Biochemist: This site on the bacterial sulfurtransferase TusE mixes aromatic rings with acids and lysines. How does a binder cover the greasy part while accommodating the charges?

The target is: MDTGAGQDGATPQLGRHLRLLAGKEIAFDSEDFFWEFDDWSEAAVRELAKEAGLETMTEDHWKVIHFLRDFYAYNGRAPLNNKLKKGTGLSLLELEGLFPGGLKFGARRLAGLPNPKSCG

The starting 63-residue minibinder is: SRARRRRRRRLKRLLKPAKKEKKKMKKAGKTKEEFLEYLKKNYGEHTAFFIFSEAFDGDDDDQ

Co-folded model of the target and the binder:
């Protein structure tokens, strides 16, 4: 595929694009998941959360997000729901309700984990 | 990525001694909550939750 085509436009992999968040250009895929795990910052996440209707990030939000990040860093995959419940001390109902978009498209996106529909 | 691998190595280095401390504190009659507070003070608040979860993975009952 044309990895170098349109060098400042979309990449050939999943519609990569840049967004300006917290004063930095950060790469995202077509569903607005972080392209690079390491481009993540709390400042960028606060801006993303506001766009999704989450005006204030509580300690429960950060607890979930950082748990997801540490688990992914350690294991190379996202935790299953039971592991997330145990690790955060929150029920599944509480976890799903904390994030607009739920766990898959809310918490996982804000945590900077890979898009679950993508292998890359 | 190098940062993910570096973070993974850091988490591994923290987990083994944390598991030893868990057993020590359980023997001393400490609660899971007291262990979590120990982890927060020694490893930082958010990393503590991950270490806590891994230290109890597939083992003892909840308090």

Structural biologist: We can compare each candidate with the parent sequence, meaning the best design so far. Every structure and binding outcome here is computed, and none is measured.

Biochemist: Would A3K+F50M+S53W hurt the binder's grip?

Structural biologist: Yes, predicted binding weakens greatly. In the parent, Ala3 touches target Asp38, Phe50 nestles among target Phe67, Asp70, Phe71 and Tyr74, and Ser53 hydrogen-bonds to target Lys83. The candidate has no reliable placement, and no single mutation can be blamed.

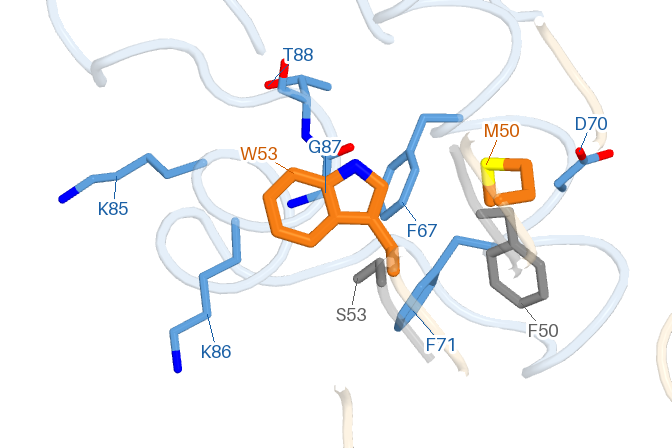
F50M and S53W are overlaid on the parent's pose, with old side chains gray, new ones orange and target residues, including Phe67, Asp70 and Phe71, blue. Dashes in these pictures mark polar contacts in a single prediction; the text goes by what most predictions agree on, which may be fewer bonds.

Biochemist: Would R8I help or hurt?

Structural biologist: Hurt, badly, in the prediction. Arg8, on binder helix 1, lies against target Ala73 and Tyr74, and with isoleucine no convincing complex emerges. A shorter, branched chain may lack the necessary reach.

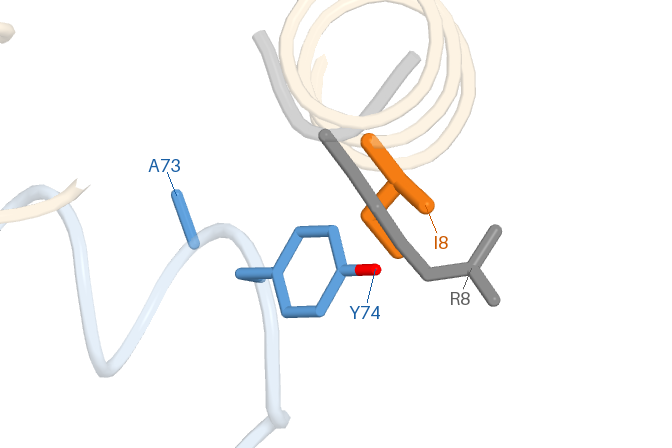
R8I is shown beside target Ala73 and Tyr74.

Biochemist: Does R7L make the binder stick better?

Structural biologist: Yes, predicted binding improves. Binder Arg7 forms a salt bridge with target Asp70; leucine gives that up, keeps target Ala73 and adds Phe37. Nonpolar packing may be worth more here than the charge pair. R7L joins the parent sequence.

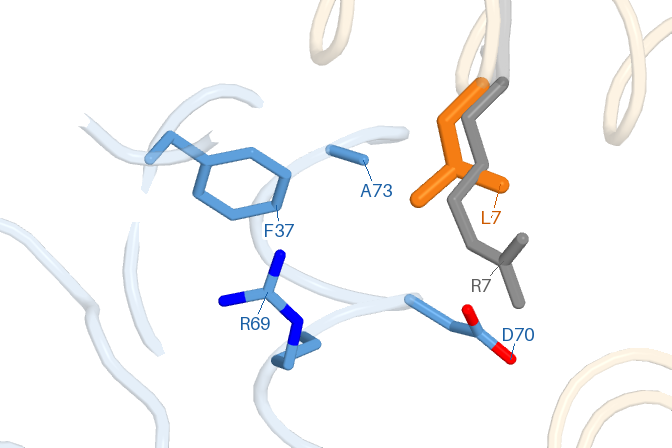
R7L is shown with target Phe37, Arg69, Asp70 and Ala73.

Biochemist: What happens to binding with F49W?

Structural biologist: It is predicted to stay put. On binder helix 3, tryptophan keeps phenylalanine's contact with target Lys63 and also reaches Thr88, without evident benefit. The parent keeps Phe49.

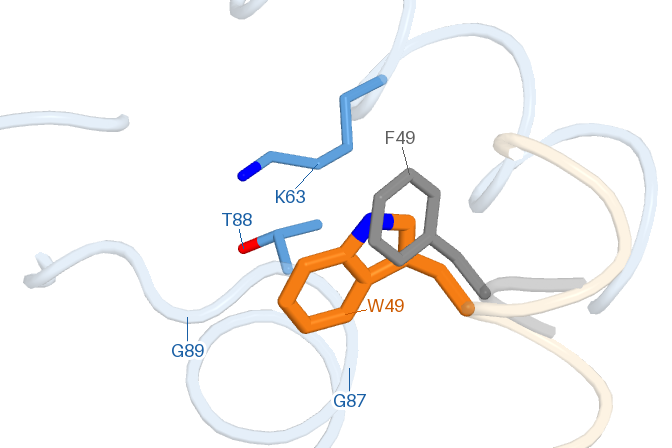
F49W is shown near target Lys63 and Thr88.

Biochemist: Would you expect F50L+S53N+E54D to loosen the hold?

Structural biologist: Yes, the modelled hold loosens sharply, leaving no trustworthy arrangement. The binder loses the Phe50 ring and alters Ser53 and Glu54, which respectively hydrogen-bond and pair charges with target Lys83. Any of these could matter.

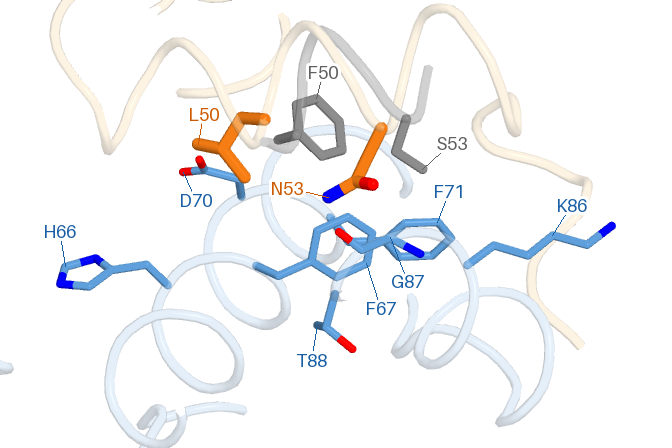
F50L and S53N are overlaid on the parent's pose near target Phe67, Asp70, Phe71 and Lys86.

Biochemist: I need something at least as good as the parent sequence. Does A3H+R8M clear that bar?

Structural biologist: No, it is predicted to fall far short. Binder Ala3 sits against target Asp38 with a backbone hydrogen bond, and binder Arg8 rests on target Ala73 and Tyr74. Histidine might crowd that close approach, but the new contacts are too uncertain to tell.

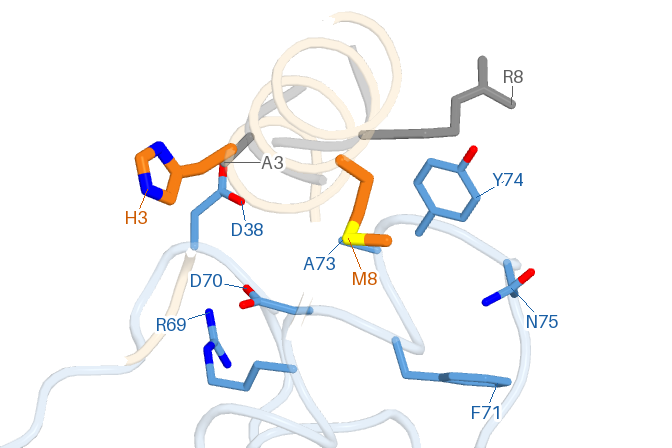
A3H and R8M are overlaid on the parent's pose near target Asp38, Ala73 and Tyr74.

Biochemist: Would R4Y+L15Y hurt the grip?

Structural biologist: Yes, computed binding is far weaker, with no dependable docking. Binder Arg4 lies across target Phe37, Tyr72 and Ala73, hydrogen-bonding to the backbone of the latter two, while binder Leu15 meets target Tyr74. Tyrosine probably cannot reproduce arginine's bonds, though either mutation could be responsible.

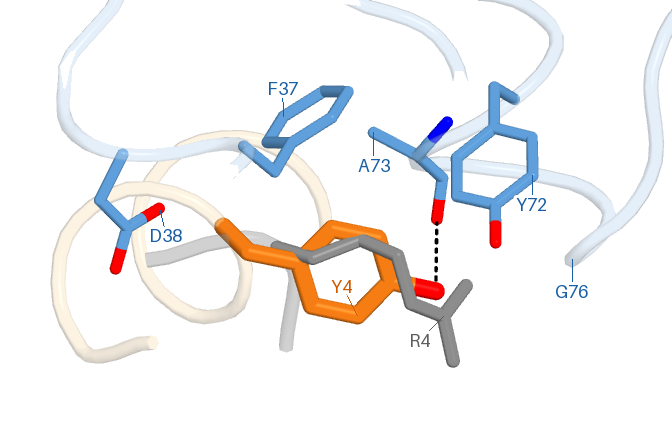
R4Y is shown with target Phe37, Tyr72 and Ala73.

Biochemist: Does R8M+F49D help or hurt?

Structural biologist: It hurts predicted binding. Binder Met8 preserves the contacts with target Ala73 and Tyr74, whereas binder Asp49 only grazes the target Lys63 that phenylalanine leans on. Lost packing is a plausible cause, but methionine may contribute too.

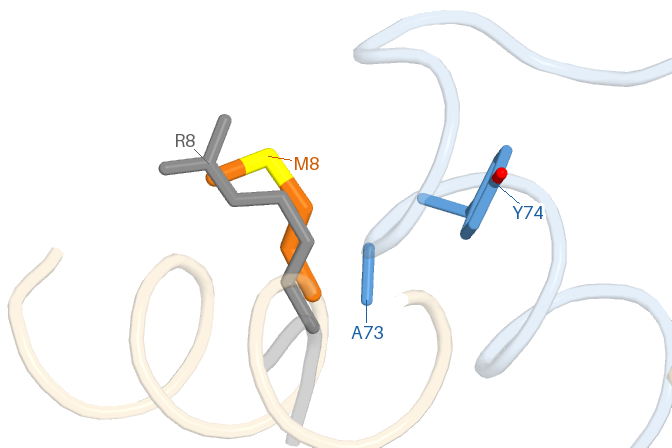
R8M is shown beside target Ala73 and Tyr74.

Biochemist: In your view, does T47H+F49P+S53A stick better?

Structural biologist: Yes, modelled binding improves. Binder His47 hydrogen-bonds to target Asp70, which threonine hardly reaches, and binder Pro49 still meets target Lys63. Binder Ala53 loses serine's side-chain bond to target Lys83 but keeps the backbone bond and adds contact with Lys86. Binder His46 also gains a hydrogen bond to target His66 while leaving Trp62. The credit cannot be divided, and all three mutations enter the parent sequence.

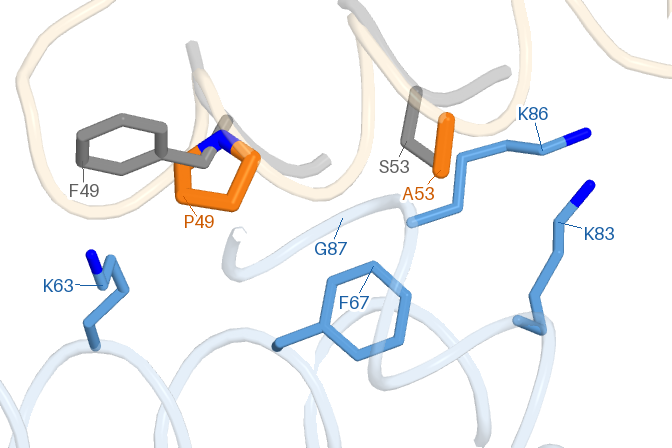
S53A and F49P are shown with target Lys63, Phe67, Lys83 and Lys86.

Biochemist: What happens with R2K+L7K+K12F?

Structural biologist: Predicted binding decreases. Binder Lys7 restores a salt bridge to target Asp70, and binder Phe12 touches target Tyr74 as lysine does. However, the binder's first three residues lose their hydrogen bonds to target Asp38, which may outweigh the new charge pair.

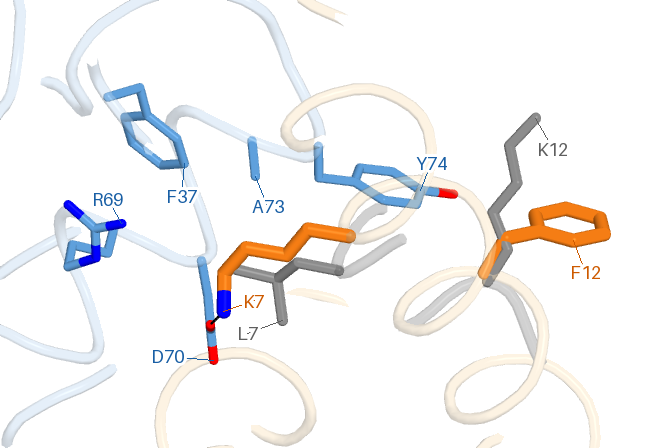
L7K and K12F are shown with target Phe37, Asp70, Ala73 and Tyr74.

Biochemist: Would H47Q+F52Y+F56Y loosen the hold?

Structural biologist: Yes, the computed hold loosens. Binder Gln47 lacks histidine's hydrogen bond to target Asp70, and both tyrosines merely brush target Lys86, like the phenylalanines they replace. The missing bond is a likely explanation, although this candidate does not isolate it.

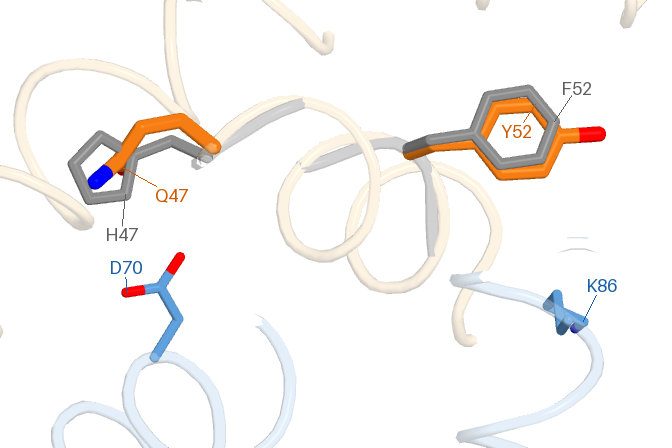
H47Q and F52Y are shown with target Asp70 and Lys86.

Biochemist: Does P49V at least match the parent sequence?

Structural biologist: No, it falls short in the prediction. Valine touches target Lys63 just as proline does, but binder Ala53 loses contact with target Lys86. Proline may help set the local helix geometry.

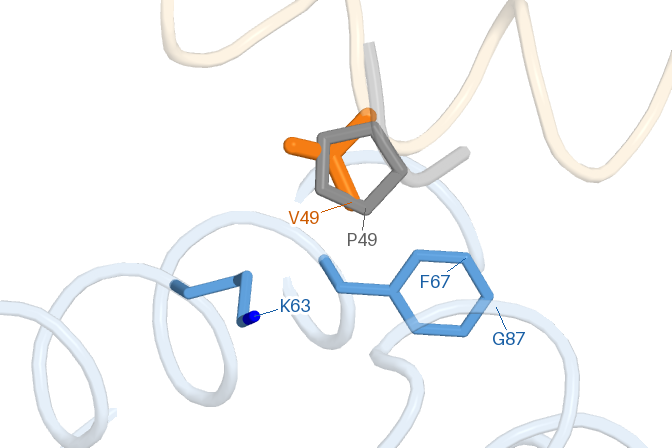
P49V is shown near target Lys63, Phe67 and Gly87.

Biochemist: Would R2K alone hurt the grip?

Structural biologist: No, binding is expected to hold steady. Either residue bonds to target Asp38 through the backbone, so the side chain seems to matter little. That suggests the earlier R2K+L7K+K12F loss involves the other two mutations. The parent keeps Arg2.

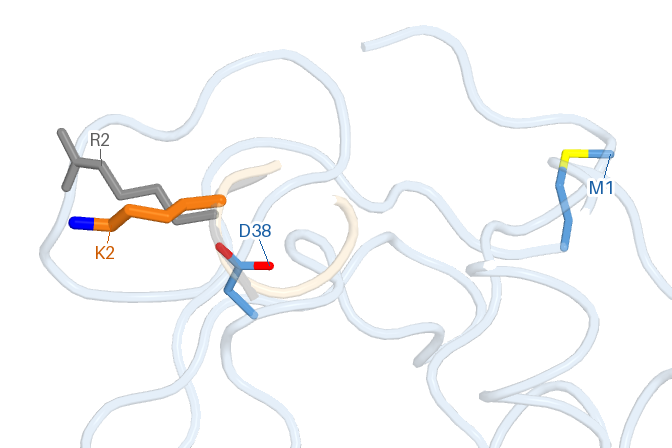
R2K is shown with target Met1 and Asp38.

Biochemist: Would P49S+F50M+F52W help or hurt?

Structural biologist: Hurt, severely, with no credible complex predicted. The mutations replace the proline against target Lys63, the ring in the target's aromatic cluster and a residue skimming target Lys86. Flexible methionine may be a poor substitute for that ring, but the effects are entangled.

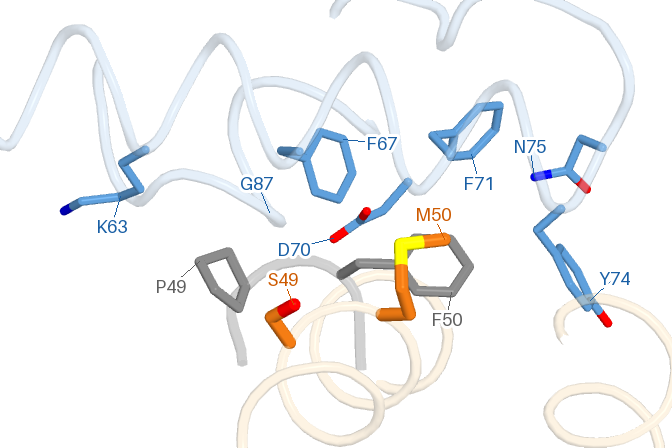
F50M and P49S are shown with target Lys63, Phe67, Phe71 and Tyr74.

Biochemist: Does L39A+F56T make it stick better?

Structural biologist: Yes, predicted binding improves. Where binder Phe56 scarcely meets target Lys86, threonine hydrogen-bonds to it through both backbone and side chain, and binder Phe52 replaces Ala53 against that lysine. A small hydroxyl-bearing residue plausibly suits this charged edge. Position 39, on binder helix 2, has no consistent target contact either way, so contacts cannot explain any part it plays. Both mutations are carried forward.

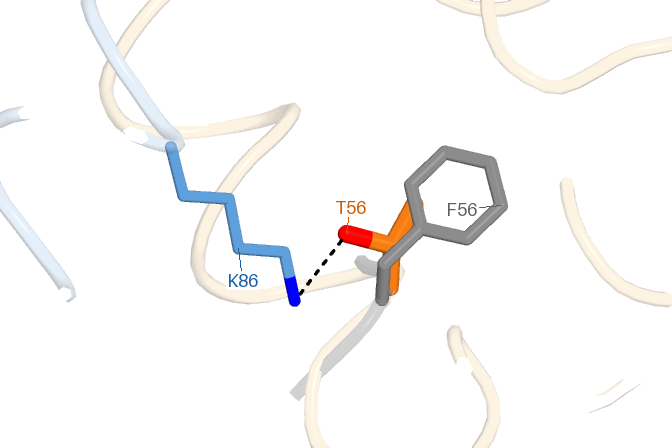
F56T is shown beside target Lys86.

Biochemist: What happens to binding with R2H+R8P?

Structural biologist: It drops steeply in the prediction. Binder His2 loses arginine's marginal contact with target Asp38. Binder Pro8 keeps target Ala73 but loses the packing and hydrogen bond with Tyr74, and binder Arg4 loses its bond to target Tyr72. Proline may distort helix 1, though it is not the only change.

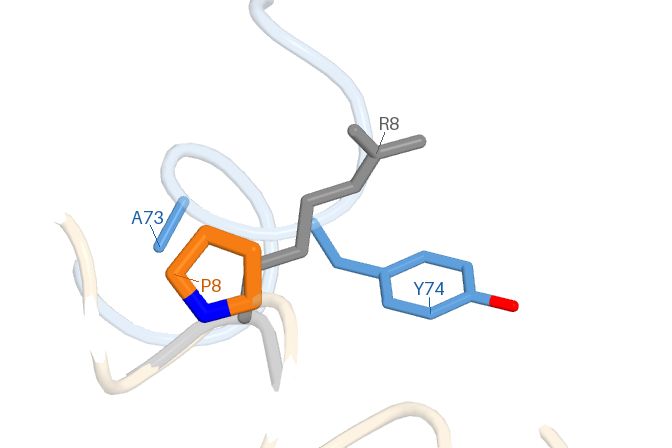
R8P is shown with target Ala73 and Tyr74.

Biochemist: Which design comes out best overall?

Structural biologist: The one carrying R7L+L39A+T47H+F49P+S53A+F56T. It is predicted to bind far better than the start, with a confidently modelled interface.

Its sequence is: SRARRRLRRRLKRLLKPAKKEKKKMKKAGKTKEEFLEYAKKNYGEHHAPFIFAEATDGDDDDQ

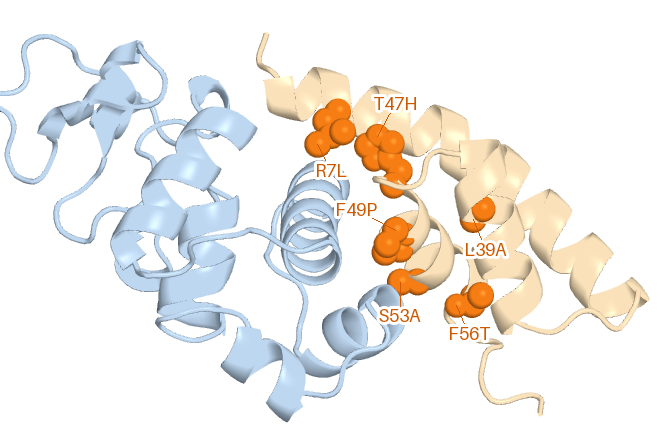
The final complex has the target in pale blue and the binder in pale orange, with side chains that differ from the start as orange spheres.

Biochemist: So what does this target want from a binder?

Structural biologist: The predictions favor a nonpolar centre with polar partners around it. Binder Phe50 sits among target Phe67, Phe71 and Tyr74, with binder Leu11 and Leu15 also covering that tyrosine. On helix 1, they favor leucine at 7 and arginines at 4 and 8, whose long chains both pack and bond to the target backbone.

On helix 3, the favored combination has His47 bonding to target Asp70, compact Pro49 and Ala53, and Thr56 bonding to target Lys86. Binder Glu54 and Asp57 pair with target Lys83, and binder Asp60 with target Lys86.

The predictions argue against isoleucine or proline at binder position 8 and valine at 49. Every candidate replacing binder Ala3, Arg4 or Phe50 also fares far worse, though always alongside other mutations. Neither a bigger ring nor an extra salt bridge guarantees better predicted binding.